Q: The target is the tail terminator from an unclassified Sphingomonas, with this sequence: MSKRTNVLFALRDLFANALTDMQVEVIGLDGSEAAPTRPRAAGRMLIATGDPGEPQVDLSPLAYNYDHGIPVALMLFGDVGEDGFVETFDRISDAINGDRTLGGRCDWCEPTAPTTEGEFTENGAVVGRSAEFFVVASYVTASPLS

The starting minibinder is: MENLSPLEKAKLFSKMVDEILEYLKENADKMTEEELEEIAEEIDEYVKELGKELRKEVDPSTFALIYVQLLGYADLIHEIIDEIVEEYKKNN

The two are predicted to dock like this:
Amino acid sequence: MSKRTNVLFALRDLFANALTDMQVEVIGLDGSEAAPTRPRAAGRMLIATGDPGEPQVDLSPLAYNYDHGIPVALMLFGDVGEDGFVETFDRISDAINGDRTLGGRCDWCEPTAPTTEGEFTENGAVVGRSAEFFVVASYVTASPLS
Amino acid sequence: MENLSPLEKAKLFSKMVDEILEYLKENADKMTEEELEEIAEEIDEYVKELGKELRKEVDPSTFALIYVQLLGYADLIHEIIDEIVEEYKKNN
């Protein structure tokens, strides 16, 4: 398993443990897609693969340094106001503060502020809200292919 | 003929869900469990196929945000169908 894939699954595990009332999944990897749940969880979080980008290359010794922006989208069901997302983001922030290295799989991870929020309506009534942020994971590989 | 992009289809999905929910409200008493489950399966397939198209059209962050919303709407339909089916089993 590549280092970038290990980072993604470690982030999934961190968030799933912090948000036990939510369905947390990684998407964009081969062979699986998220599916509707029965009964519905309190919300969903999708962690996309993102793009590791171009590495910063060290030459003594040779090392490839990535700042990998990992998109994270979430939705909370119900008549969710701003307070509902505040509690969820506090729990996310606490989880990241508790494990900035994702169990040693990266050198550091840093969340961004949420950049997009949307309302989820049924017949004109708000029945949920969505948000998105990034986790920037910094890690080093011996090869771009690892 | 309409030439809807995956993004346009995603924007219209909430309206499609509203229409399905209204249809169920008016007709559930007249539908079999199999017909109800077929609607749930058709919604799942629509979301899966639209997700495949969206992944090709938009960057990963935009995809994740849109797809979580599509899944949320599909979850609402599943929840309502499950409630109707449970009521059928309780009464039969």

A: Every structure and binding outcome here comes from computer prediction, not from measurement.

Q: Is K48→R predicted to strengthen or weaken binding?

A: Neither; predicted binding stays about the same, so the starting design remains the current lead. K48, on binder helix 2, only grazes target E33, and arginine keeps the positive charge but finds no lasting partner.

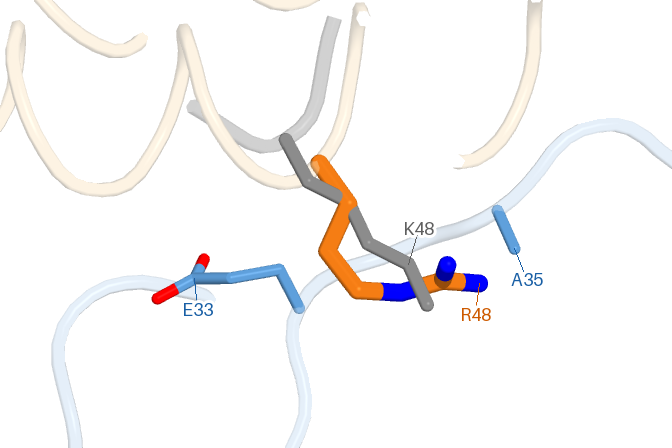
K48→R near target E33 and A35, with the old side chain gray, the new one orange and target residues blue. Dashes in these pictures mark polar contacts in a single prediction; a bond that most other predictions lack is treated as absent in the text.

Q: Does R55→N + V68→I make this a weaker binder?

A: It is predicted to be stronger, in fact, and becomes the current lead. On helix 2, N55 rests against target G28 as arginine did. On helix 3, I68 sits where valine sat, against target R44, L46, A73, L74 and M75, while binder Y67 gains contact with target I27. Isoleucine's extra carbon may fill this largely hydrophobic patch better, but the two replacements cannot be credited separately.

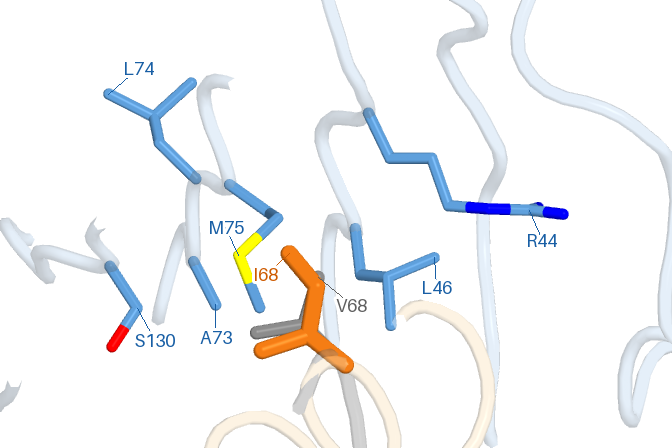
V68→I with target R44, L46, A73, L74, M75 and S130.

Q: I need a binder at least as good as the current lead. Does K48→V clear that bar?

A: Yes, it is predicted to match the lead, though it is not adopted. The lysine has no stable contact here, and valine merely brushes target A34 and A35. With both charged and hydrophobic side chains tolerated, this position seems to contribute little.

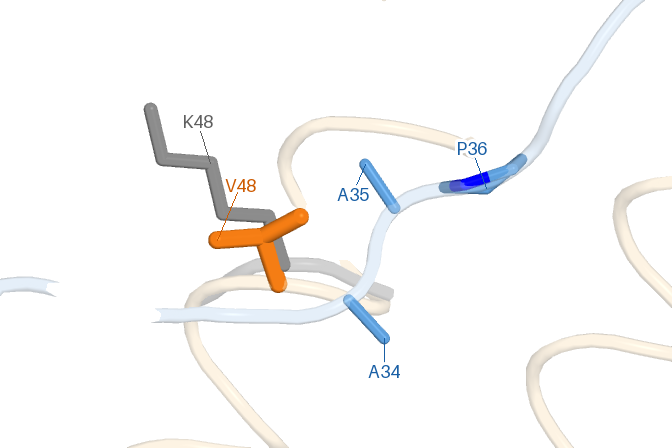
K48→V beside target A34, A35 and P36.

Q: How does F63→K stack up against the current lead?

A: Roughly level in predicted binding, so the lead stands. On helix 3, lysine keeps phenylalanine's contact with target I27, presumably through its carbon chain, and adds a salt bridge to target E33. Binder Y67 loses its own contact with I27, so gains and losses may cancel.

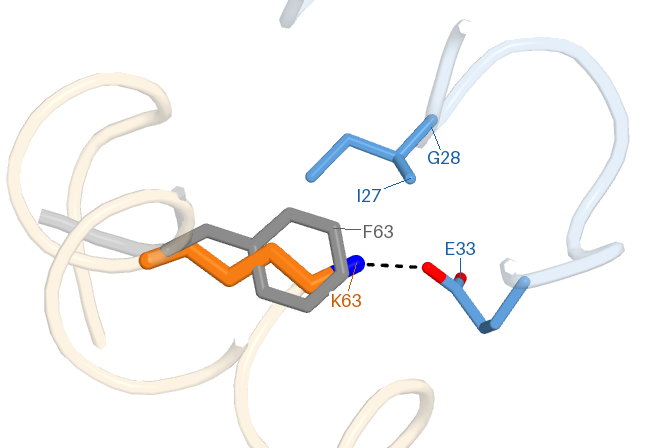
F63→K with target I27, G28 and E33.

Q: Is D18→F + N55→D expected to help or hurt binding?

A: It is predicted to hurt badly, and is dropped. On helix 1, D18 lightly touches target N123, whereas phenylalanine lies against target E122, which binder L21 no longer contacts. D55 pulls back from target G28, and binder Y67 loses target I27. A bulky ring at 18 or a negative charge near this acidic target loop could be responsible.

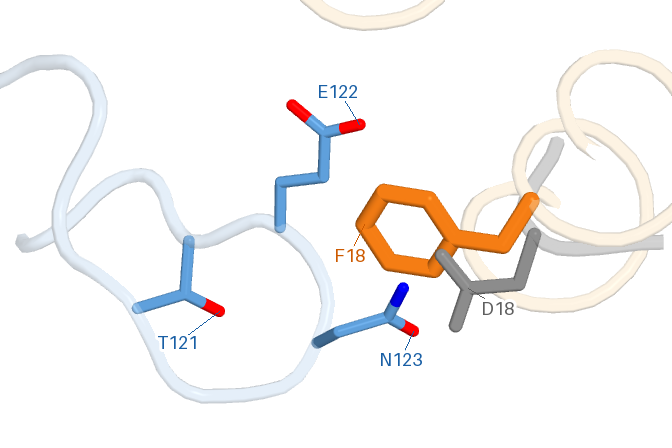
D18→F by target T121, E122 and N123.

Q: Might Q69→H weaken binding?

A: No, the prediction is stronger binding, and this becomes the current lead. Glutamine on helix 3 hydrogen-bonds to target S130. Histidine keeps that bond and also lays its ring against target M75 and F120, which suggests the site rewards a side chain that is both polar and aromatic. Binder Y67 also picks up a hydrogen bond to the backbone of target E33.

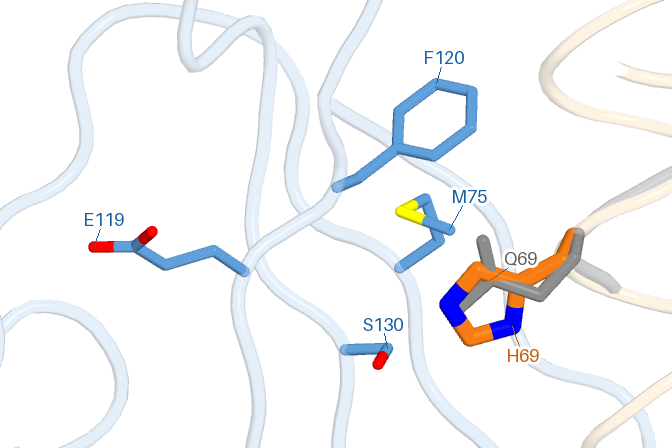
Q69→H among target M75, E119, F120 and S130.

Q: Does D18→N + F63→Y at least equal the current lead?

A: Yes, it is predicted to equal it, and the lead stays. Asparagine removes a negative charge close to target E122 but only skims E122 and N123. Tyrosine keeps the contact with target I27 and reaches G28. Meanwhile binder N55 and Y67 lose their hydrogen bonds to target E33, perhaps offsetting any benefit.

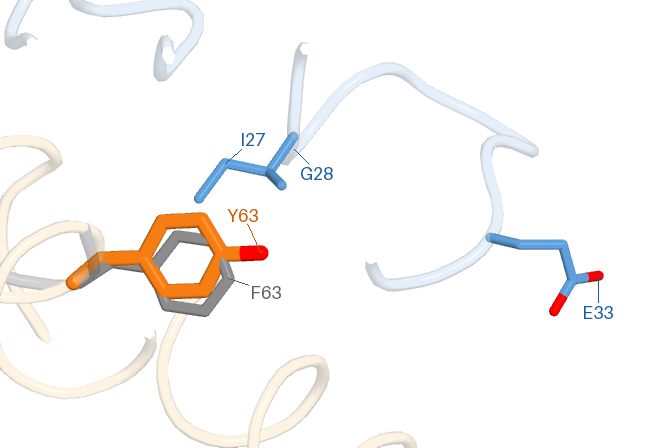
F63→Y next to target I27, G28 and E33.

Q: Where does K48→R + L76→I stand against the current lead?

A: About level in the predictions, so neither is kept. K48 leans on target A34, while arginine just grazes A35. On helix 3, isoleucine covers target F120 and E122 as leucine does, so either hydrophobic shape appears to serve. The hydrogen bonds to target E33 disappear again without evident cost.

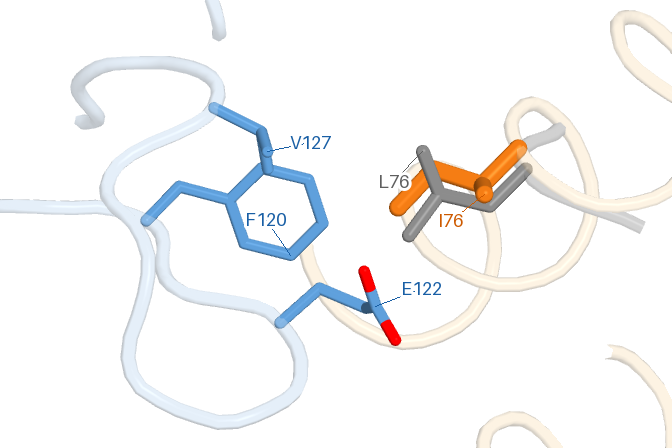
L76→I with target F120, E122 and V127.

Q: Is Y67→A + E79→M predicted to strengthen or weaken binding?

A: To weaken it greatly, and the pair is discarded. Y67 on helix 3 spans target I27, E33 and L46 and bonds to the E33 backbone; alanine scarcely reaches I27 and L46. Further along the helix, M79 meets target F77, where glutamate had no regular partner. Losing the ring's hydrophobic cover is the likelier cause, though it is not tested alone.

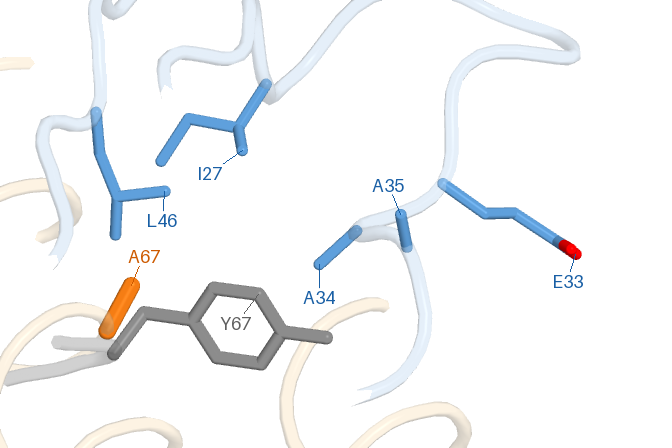
Y67→A with target I27, E33, A34, A35 and L46.

Q: Does A64→F give a weaker binder?

A: Yes, far weaker by prediction, so the lead holds. A64 on helix 3 lies just within reach of target I27, L46, A48, A73 and E132. With phenylalanine, the model cannot place the binder reliably, so its contacts are unknown. Probably the ring has no room where the helix runs so close to the target's strands.

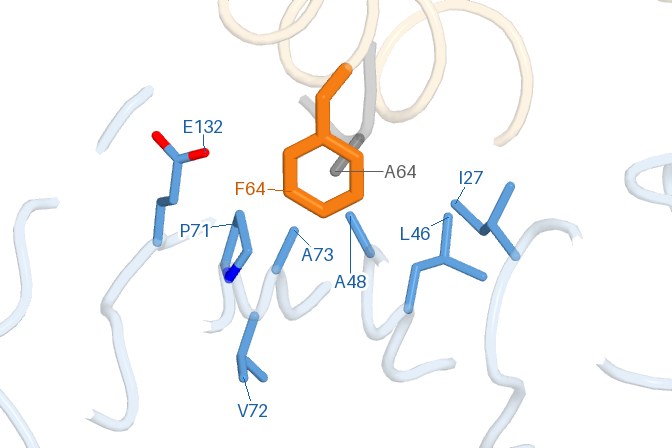
A64→F amid target I27, L46, A48, P71, V72, A73 and E132.

Q: Does L65→N meet the standard of the current lead?

A: Yes, it matches it in predicted binding, without displacing it. Leucine on helix 3 rests on target T116 and E132. Asparagine gives up T116 but hydrogen-bonds to E132, so this polar stretch of the target does not seem to need a hydrophobic partner.

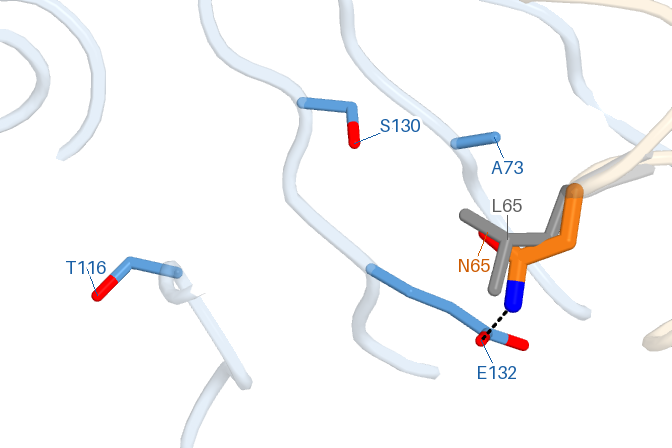
L65→N near target A73, T116, S130 and E132.

Q: How does L21→M + I68→N compare with the current lead?

A: It is predicted to fall behind, and is set aside. On helix 1, methionine loosens leucine's contact with target E122. N68 retains target L46 and bonds to the backbone of A73, but loses R44, L74 and M75. A hydrogen bond may be poor payment for that lost packing, although L21→M could share the blame.

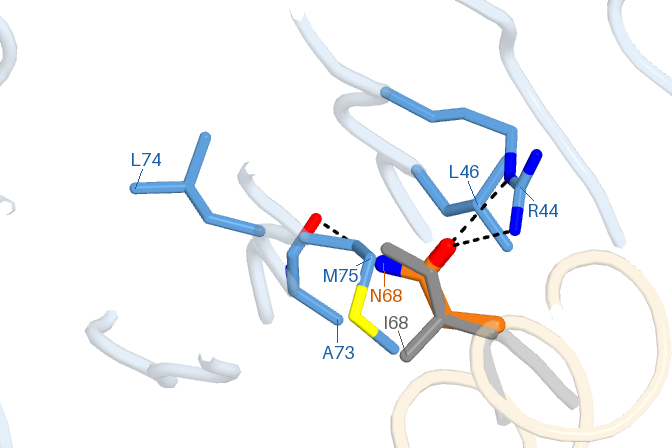
I68→N with target R44, L46, A73, L74 and M75.

Q: Which way is E22→N + L65→K predicted to move binding?

A: Toward stronger binding, making it the current lead. On helix 1, E22 has no consistent contact, and asparagine lightly meets target N123. K65 gives up target T116 and lies against E132, without a salt bridge. Elsewhere, binder K25 forms a salt bridge with target E122, and binder D18 no longer sits close to that like charge. Both replacements make the binder less negative, which plausibly suits these acidic surroundings, but their shares are unknown.

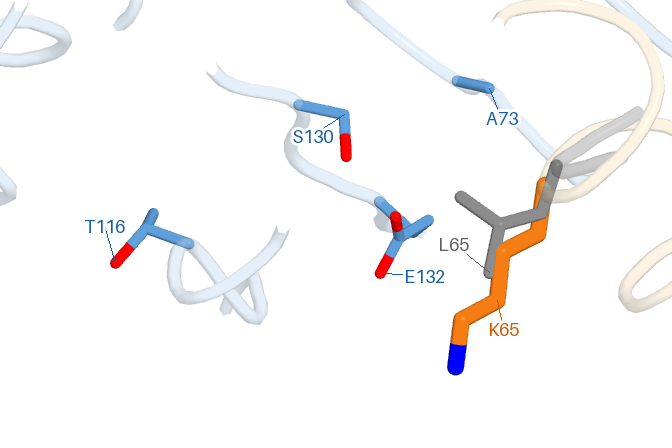
L65→K near target A73, T116, S130 and E132.

Q: Would D59→M + S61→M weaken binding?

A: No, predicted binding is equivalent, and the lead is unchanged. Position 59, in the loop before helix 3, stays off the target with either residue. S61, early in that helix, touches target P71 and F134, and methionine extends this to E132 and F133. The contacts do not explain why the wider reach brings no gain.

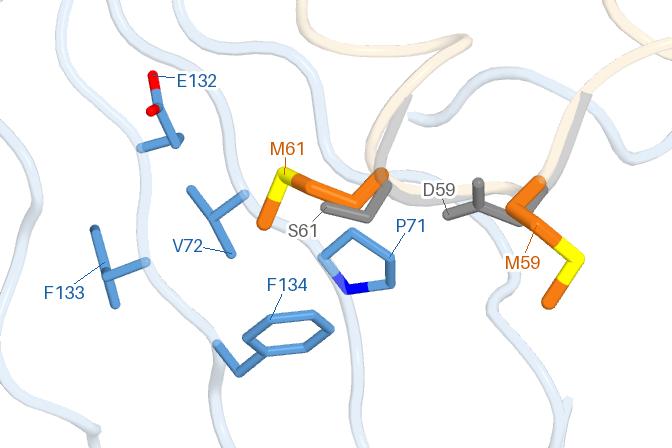
S61→M + D59→M, with target P71, V72, E132, F133 and F134.

Q: Is K52→S at least as good as the current lead?

A: Yes, it is predicted to be on a par, but is not carried forward. Lysine on helix 2 lies against target E33. Serine instead bonds to the backbone of target G31, while binder Y67 takes up contact with E33, apparently an even trade along this loop.

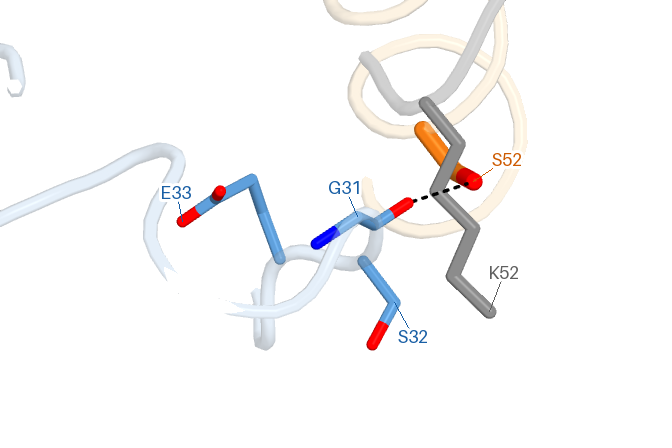
K52→S beside target G31, S32 and E33.

Q: How does D18→K + F63→P measure up to the current lead?

A: Far behind in predicted binding, so it is rejected. D18 here hydrogen-bonds to the backbone of target N123, whereas lysine makes no lasting contact. Proline hardly reaches target I27, and binder K65 loses target E132. Lysine and tyrosine both keep the I27 contact and are tolerated at 63, so proline's lost packing or distortion of helix 3 is a reasonable suspect, though D18→K may contribute.

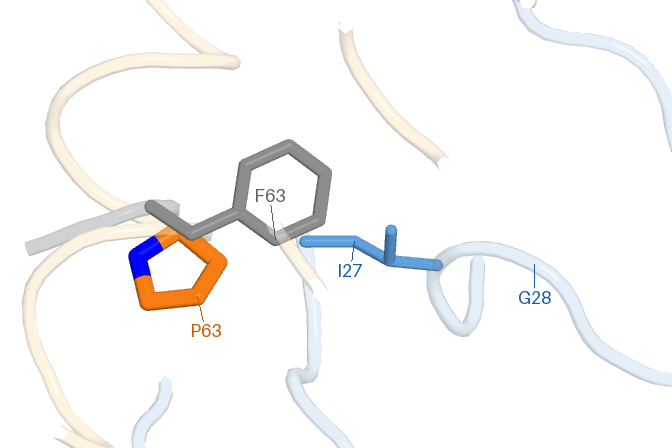
F63→P by target I27 and G28.

Q: Is S61→M + I68→A predicted to raise or lower affinity?

A: To lower it sharply, and the lead stays. M61 again spreads from target P71 and F134 onto E132 and F133. A68 keeps only target L46 from isoleucine's patch, and binder H69 loses target F120 and S130. Since S61→M was tolerated alongside D59→M, suspicion falls on the alanine.

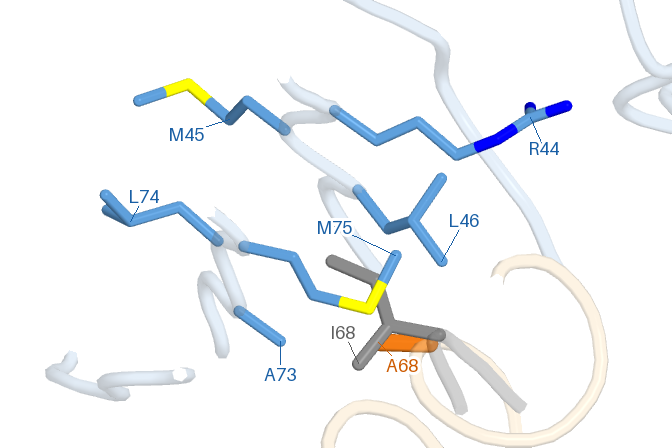
I68→A, from the paired replacement, with target R44, M45, L46, A73, L74 and M75.

Q: Does I68→A alone make a weaker binder?

A: Yes, it is predicted to be much weaker, and is not kept. Alanine holds only target M75, while binder H69 loses M75 and binder L76 loses target F120. This replacement is therefore enough for a large predicted loss, probably because it leaves a gap and unsettles neighboring contacts.

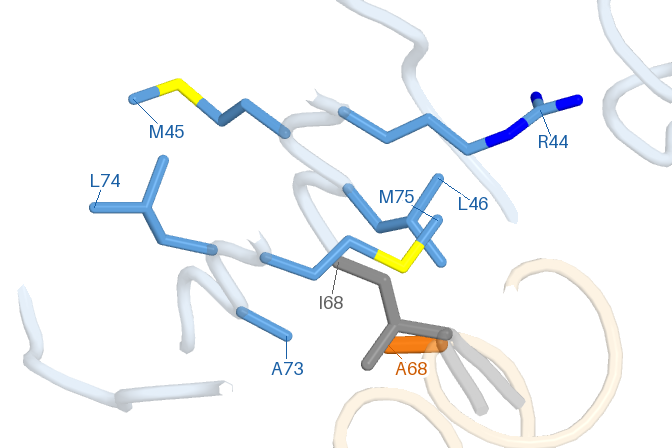
I68→A alone, with target R44, M45, L46, A73, L74 and M75.

Q: Which design comes out best overall?

A: The one carrying E22→N + R55→N + L65→K + V68→I + Q69→H. It is predicted to bind far better than the start, and its interface is modelled with confidence. Its sequence is: MENLSPLEKAKLFSKMVDEILNYLKENADKMTEEELEEIAEEIDEYVKELGKELNKEVDPSTFAKIYIHLLGYADLIHEIIDEIVEEYKKNN

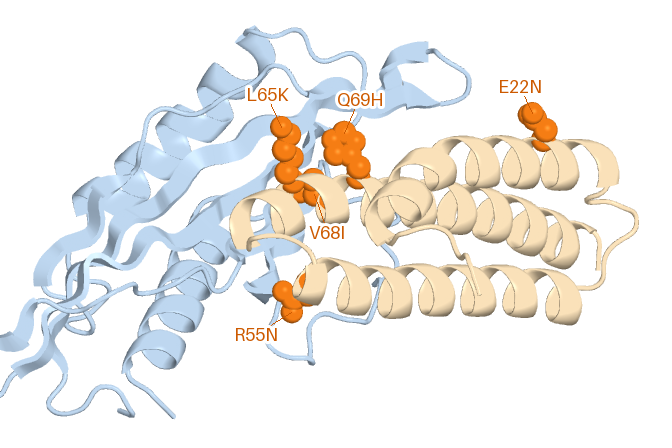
The final complex, with the target pale blue, the binder pale orange and side chains that differ from the start as orange spheres.

Q: What does this target want from a binder?

A: The predictions favor helix 3 lying closely across the target's strands. They favor a branched hydrophobic residue at binder position 68, here isoleucine, against target L46, A73 and M75, and histidine at 69, combining a bond to target S130 with packing on M75 and F120. Position 67 appears to need a large ring over target I27 and L46, and 64 a small side chain.

Around that center, binder L71 and D75 engage target R44, the latter by a salt bridge, while binder Y73 and L76 cover target F120. Near target E122 and E132, the predictions lean toward less negative charge, with binder K25 and K65 as partners. Binder positions 48, 52, 59 and 61 tolerate the replacements tried.

The predictions argue most clearly against a bulky ring at 64 and alanine at 68. On evidence from paired replacements only, they also discourage asparagine at 68, alanine at 67, proline at 63, aspartate at 55, and phenylalanine or lysine at 18.